Scientist: How does a binder grip a helical surface where greasy side chains lie among hydroxyls, an amide and positive charges? That is the problem at this site on an slr1659 superfamily regulator.

The target is: MEVRETEAVVRFSPETATVYFSGALRLANVKAYDNVAKLLHAAAAQVGEQPLVLDFKELKFLNSSGITALSLFVVGARKAGKPQLKLVGSKATAWQQKSLANFQMLWKEVPLVIE

The starting nanobody is: QVQLQESGGGLVQAGGSLRLSCAASGTLSGILLRGWYRQAPGKEREFVAAIVVGDVTAYADSVKGRFTISRDNAKNTVYLQMNSLKPEDTAVYYCAVGYLINFDPSALDYWGQGTQVTVSS

Folding the sequences together gives this model.
């Protein structure tokens, strides 16, 4: 499964149970992220009981609407108790530490790995 | 348009409790985050607690376990119960709401006027 935008790609790999984010996500509003949200929900359904990994290592930028769209997914997963989530980021990108901390405010126990 | 009015601030001794209320009027359609922020003298406004869509709550580490956010939908009111208050909790407390799920103060869309909380030793 894959969503391609002008400057970004979001791809789910069932083999790794991982959604890979790459490029720059700067869509105009939260609704513009609907296809990314659909990919996340489809990936969540497909991984079943194993953790879904959200891998941000190649994502250079994520705007406030994107943070909100991903936060809605995180809130939904926490309320449903599934899927378990794991967040992976990169020290190389300054936005990630603050934004990933915001996801942990929504679900404190979510594992976060910074590489 | 949303208007927010805080109440319940005051002076309290360390170890005491206060309950802040934030009454909202106007159209709340589309609001995803309702929260409390505070600003101590000489410091920047900081996140305290929020309820996001789906009734998920979030807290700053400095208040977790002592403060509880809740709401009453019938009254369009959000509450902050503050227990075990410390002198470090002294600040002006602001109610805020936003169309985004982003805890940074710059991302909030409407703010109340603030209510003073003073915790004496």

Colleague: It must cover nonpolar surface without stranding polar groups away from water. Every structure here is predicted, and every binding verdict is computed from those models, not measured. Numbering runs sequentially along each chain, not by an antibody scheme.

Scientist: Binder V56 in CDR2 touches target V75 and K79. In CDR3, L100 touches target T68, I101 nestles against target T68, S71, L72 and L106, and N102 grazes target S64 and N102. How do V56->M, L100->Q, I101->K and N102->L rate together?

Colleague: Very harmful, by prediction. No reliable pose emerges. Burying lysine at 101 may be costly, but that mutation isn't isolated.

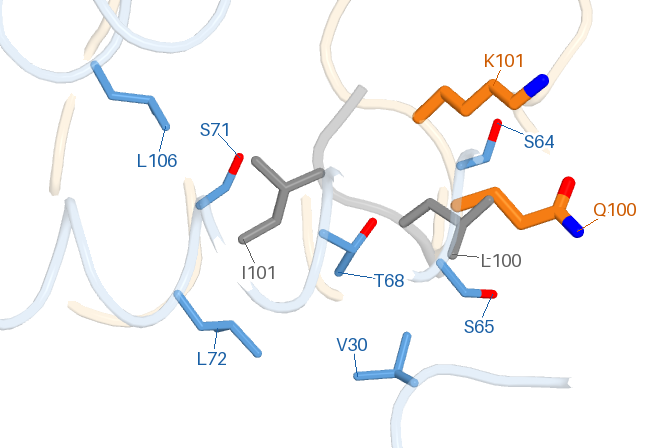
I101->K and L100->Q overlaid on the earlier pose near target T68, L72 and L106, with old side chains gray, new ones orange and target residues blue. Dashes in these pictures mark polar contacts in a single prediction; the text counts only contacts that most of the models share.

Scientist: Binder D104 forms a salt bridge with target K98, while binder P105 has no lasting contact. Does combining V56->A, L100->N, D104->G and P105->D improve binding?

Colleague: No, predicted binding is far worse, and the placement is uncertain. Losing the charge pair could contribute.

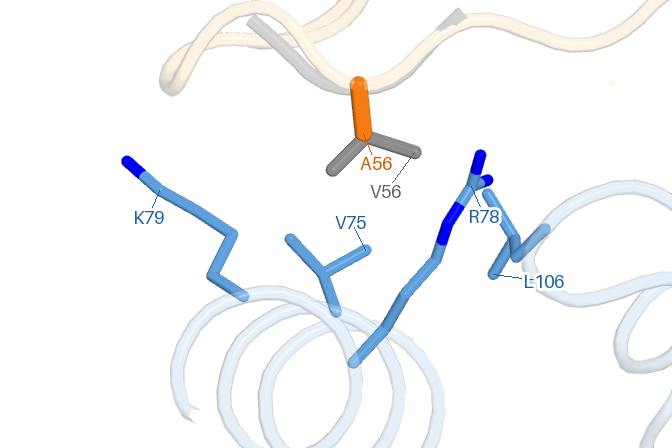
V56->A overlaid on the earlier pose near target V75, R78, K79 and L106.

Scientist: Binder F103 rests against target N102, M105 and L106. Can a mutant with V56->M, L100->S, F103->T and D104->Q out-bind the running best?

Colleague: No, it is predicted to fall far short, without a convincing pose. The ring and the acid disappear together, so their effects can't be separated.

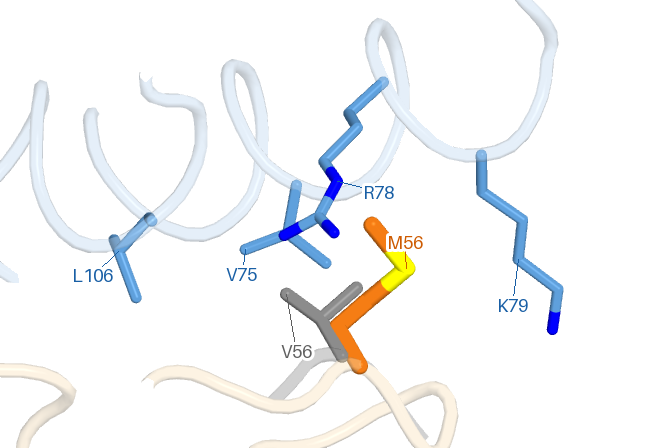
V56->M near target V75, R78, K79 and L106.

Scientist: A58 in CDR2 touches target M105. Does A58->Y alone make a better or a worse binder?

Colleague: A much worse one, as modelled. It finds no clear fit, perhaps because tyrosine is too bulky for a space that suits a methyl group.

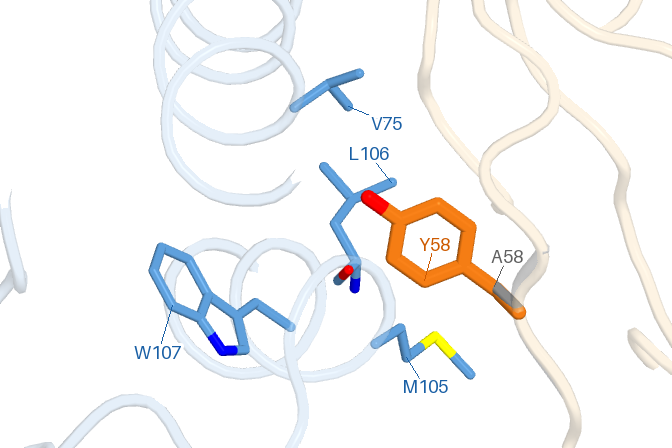
A58->Y overlaid on the earlier pose near target M105, L106 and W107.

Scientist: L32 in CDR1 grazes target T68. In CDR2, V52 touches target L106, and G54's backbone hydrogen-bonds to target K79. With L32->F, V52->G, G54->S and D104->N, is binding up, down or flat?

Colleague: Sharply down in the prediction, with the pose unresolved. Glycine at 52 may leave a hole, and asparagine at 104 lacks the charge.

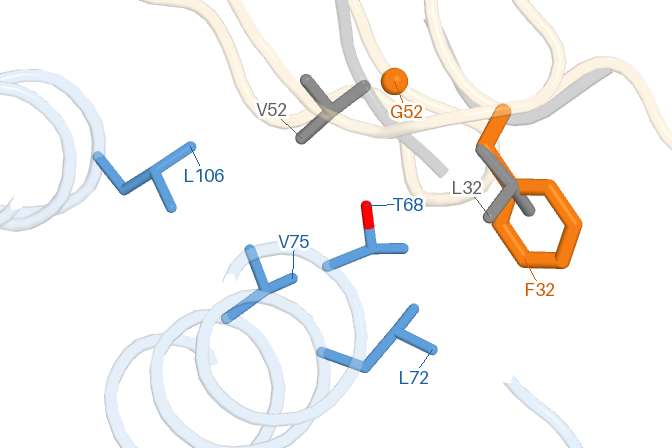
L32->F and V52->G overlaid on the earlier pose near target T68, L72, V75 and L106.

Scientist: True or false: G54->F, V56->A, I101->P and F103->D, at those same CDR2 and CDR3 contacts, would favor binding.

Colleague: False; they are predicted to disfavor it strongly, leaving no trustworthy pose. Proline could distort the loop, and aspartate seems ill suited to nonpolar neighbors.

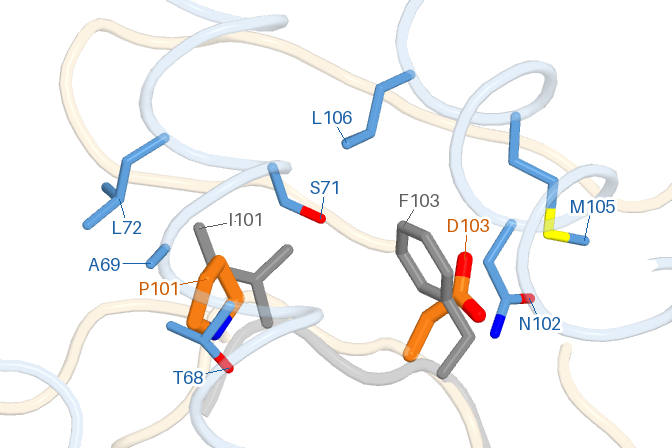
I101->P and F103->D overlaid on the earlier pose near target T68, L72, M105 and L106.

Scientist: Rate D104->E alone, at the salt bridge to target K98.

Colleague: Very harmful, the prediction says, with no dependable pose. Glutamate keeps the charge but adds a methylene, so reach or loop shape probably matters too.

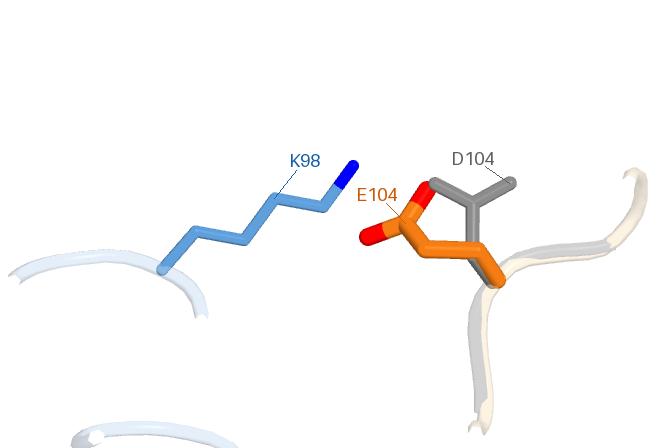
D104->E overlaid on the earlier pose near target K98.

Scientist: Does F103->Y, on the ring lying against target N102, M105 and L106, improve binding?

Colleague: No, computed binding is far worse, and the complex is poorly defined. Only a hydroxyl is added, which may lack room or a hydrogen-bond partner.

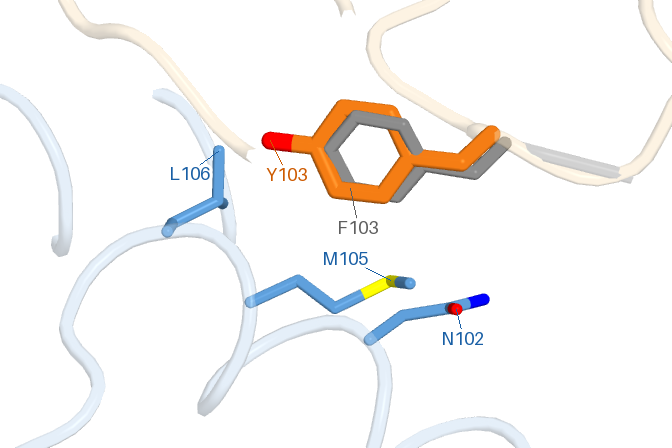
F103->Y overlaid on the earlier pose near target N102, M105 and L106.

Scientist: Take G54->P, at the backbone contact with target K79, plus I101->V, N102->Q and F103->R along CDR3's contact stretch. Can that out-bind the running best?

Colleague: No, it falls far short in the modelling, with no settled placement. Valine may fill less space, and arginine would bring charge to a greasy patch.

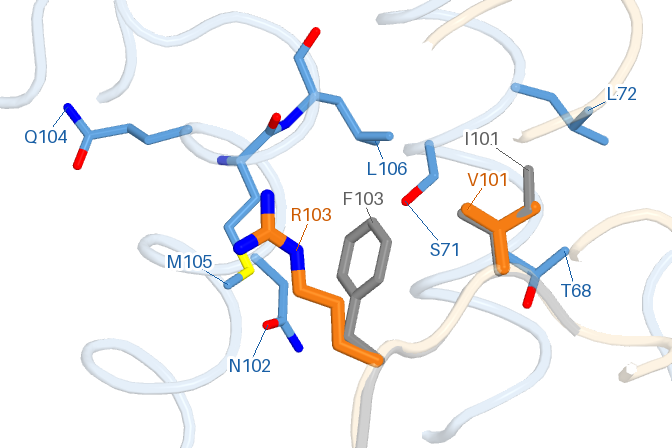
I101->V and F103->R overlaid on the earlier pose near target L72, M105 and L106.

Scientist: Does D104->G alone, replacing the partner of target K98, give a better or a worse binder?

Colleague: A far worse one, by prediction, lacking a credible pose. Glycine cannot form the salt bridge and may also loosen the loop.

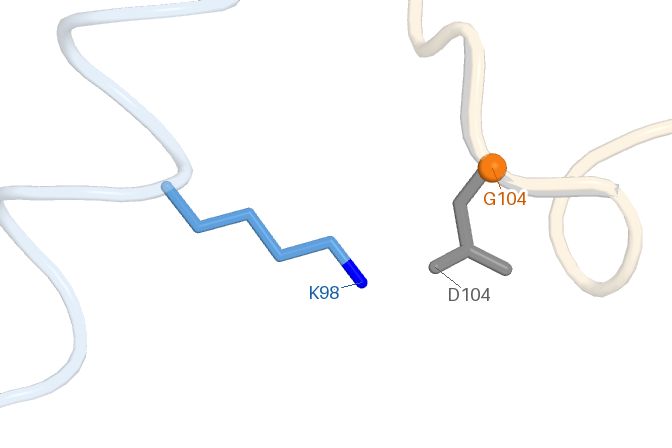
D104->G overlaid on the earlier pose near target K98.

Scientist: Up, down or flat for F103->M, replacing the ring beside target M105 and L106?

Colleague: Predicted binding goes far down, and no firm pose appears. Methionine is nonpolar too, which suggests that the ring's flat, rigid shape matters.

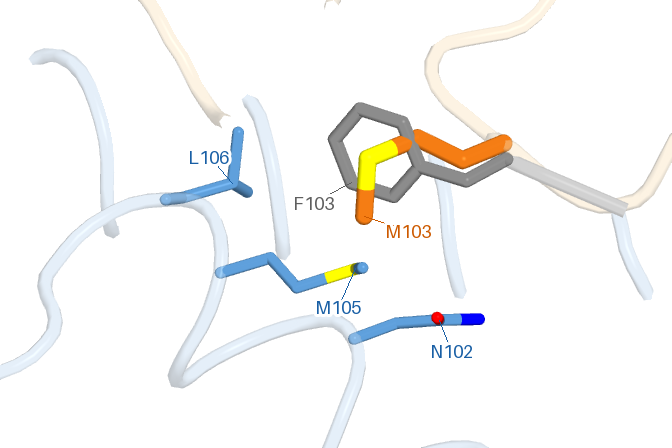
F103->M overlaid on the earlier pose near target N102, M105 and L106.

Scientist: True or false: V52->W, V56->F, I101->Q and F103->V, at the contacts around target V75 and L106, would favor binding.

Colleague: False; a large loss is predicted, with the docking uncertain. Bigger rings might crowd CDR2 while CDR3 loses nonpolar contact.

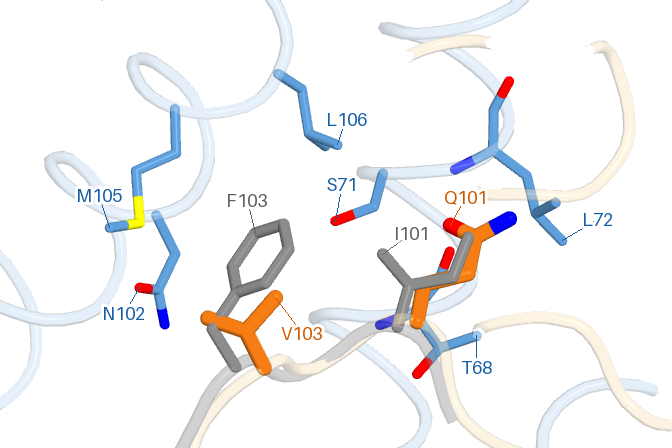
I101->Q and F103->V overlaid on the earlier pose near target L72, M105 and L106.

Scientist: Binder L100 leans on target T68. How does L100->N rate alone?

Colleague: Beneficial, by prediction, and it becomes the running best. N100 hydrogen-bonds to target T68 and touches target S64, while binder I101 gains a backbone hydrogen bond to target N102. A small amide plausibly suits these hydroxyls. The earlier mutant containing it therefore probably suffers from its other mutations.

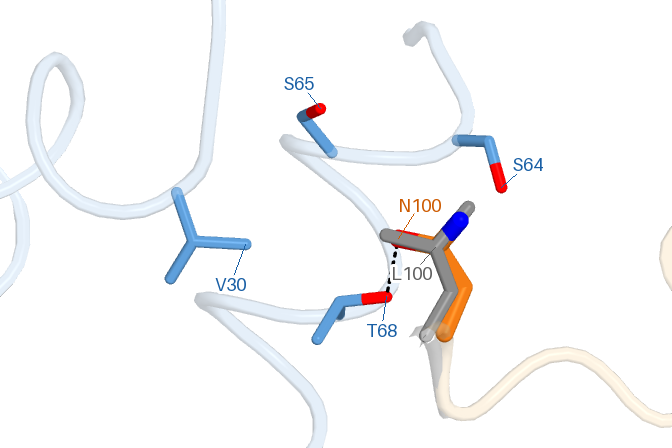
L100->N near target V30, S64, S65 and T68.

Scientist: With N100 carried forward, binder F103 keeps its packing and has a backbone hydrogen bond to target N102. Does F103->M improve binding here?

Colleague: No, modelled binding is far worse, again without a reliable pose. The ring seems to be needed in both backgrounds.

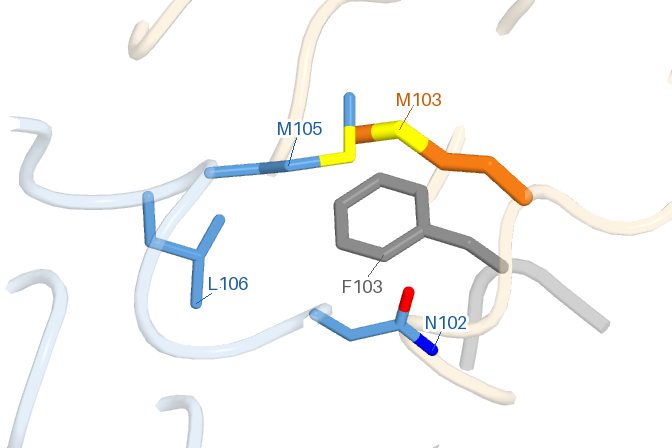
F103->M near target N102, M105 and L106.

Scientist: Binder V56 now touches target V75 and L106. Binder L32 grazes target T68, binder T57 brushes target R78 and M105, and binder A107 has no lasting contact. Can L32->K, V56->I, T57->E and A107->E together out-bind the running best?

Colleague: Yes, they are predicted to, and all four carry forward. K32 settles against target T68, and I56 adds contact with target R78. E57 only brushes target M105, and E107 target S64. Fuller packing may explain the gain, but no single mutation can take the credit.

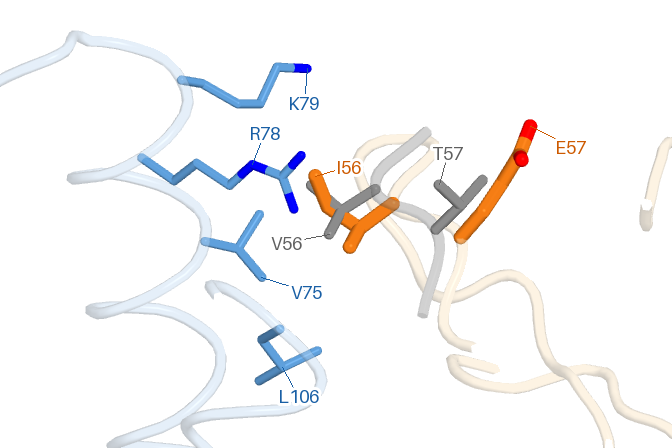
V56->I and T57->E near target V75, R78, K79 and L106.

Scientist: Binder G54 now only grazes target V75 and K79, while binder I101, F103 and D104 keep their contacts. Do G54->R, I101->S, F103->L and D104->N make a better or a worse binder?

Colleague: A much worse one in the prediction, with no clear placement. Shrinking two nonpolar side chains while neutralizing the acid probably removes too much.

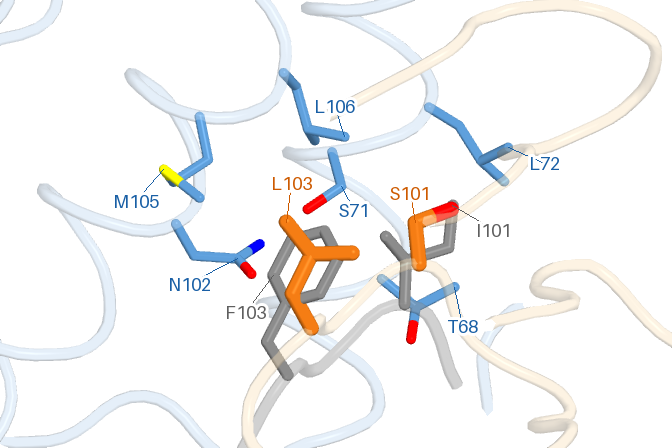
I101->S and F103->L near target T68, L72, M105 and L106.

Scientist: Binder K32 touches target T68, binder N100 hydrogen-bonds to target S64 and T68, and binder N102 to target S64. Up, down or flat for K32->L, G54->D, N100->F and N102->D?

Colleague: Down, as computed. F100 touches target S64 and S65 without the amide's hydrogen bonds, though D102 keeps the bond to target S64. L32 merely grazes target T68, and D54 has no stable contact. Binder I101 and F103 lose their backbone bonds to target N102. Those losses seem to outweigh what target K79 gains: a salt bridge with binder D55 and contact with binder I56.

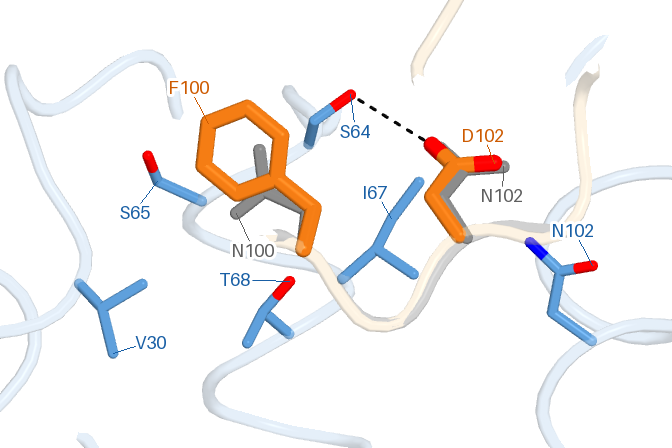
Binder N100->F and N102->D near target S64, S65, T68 and N102.

Scientist: Which design is best overall?

Colleague: The one with L32->K, V56->I, T57->E, L100->N and A107->E. Its predicted binding is far better than the start's, although confidence in its interface is only moderate.

Its sequence is: QVQLQESGGGLVQAGGSLRLSCAASGTLSGIKLRGWYRQAPGKEREFVAAIVVGDIEAYADSVKGRFTISRDNAKNTVYLQMNSLKPEDTAVYYCAVGYNINFDPSELDYWGQGTQVTVSS

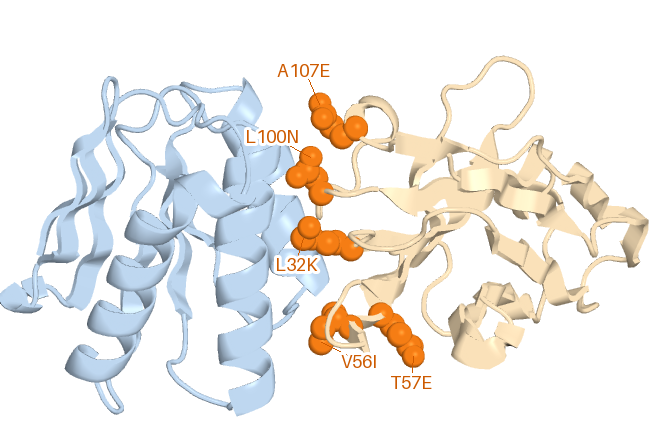
The final complex, with the target pale blue, the binder pale orange and side chains that differ from the start as orange spheres.

Scientist: What does this target want from a binder?

Colleague: The predictions favor a nonpolar core, with binder I101 and F103 covering target L72, M105 and L106 and making backbone hydrogen bonds to target N102. Binder F47, V52, I56 and a small A58 extend that packing. At the polar edge, they favor binder N100 and N102 bonding to the target's hydroxyls, binder K32 against target T68, and aspartate at binder 104 for target K98.

They disfavor tyrosine at binder 58, tyrosine or methionine at 103, and glutamate or glycine at 104. Replacing binder I101 also looks risky, though it only ever changes alongside other positions. Here, matching a side chain's charge or greasiness appears insufficient unless its shape fits too.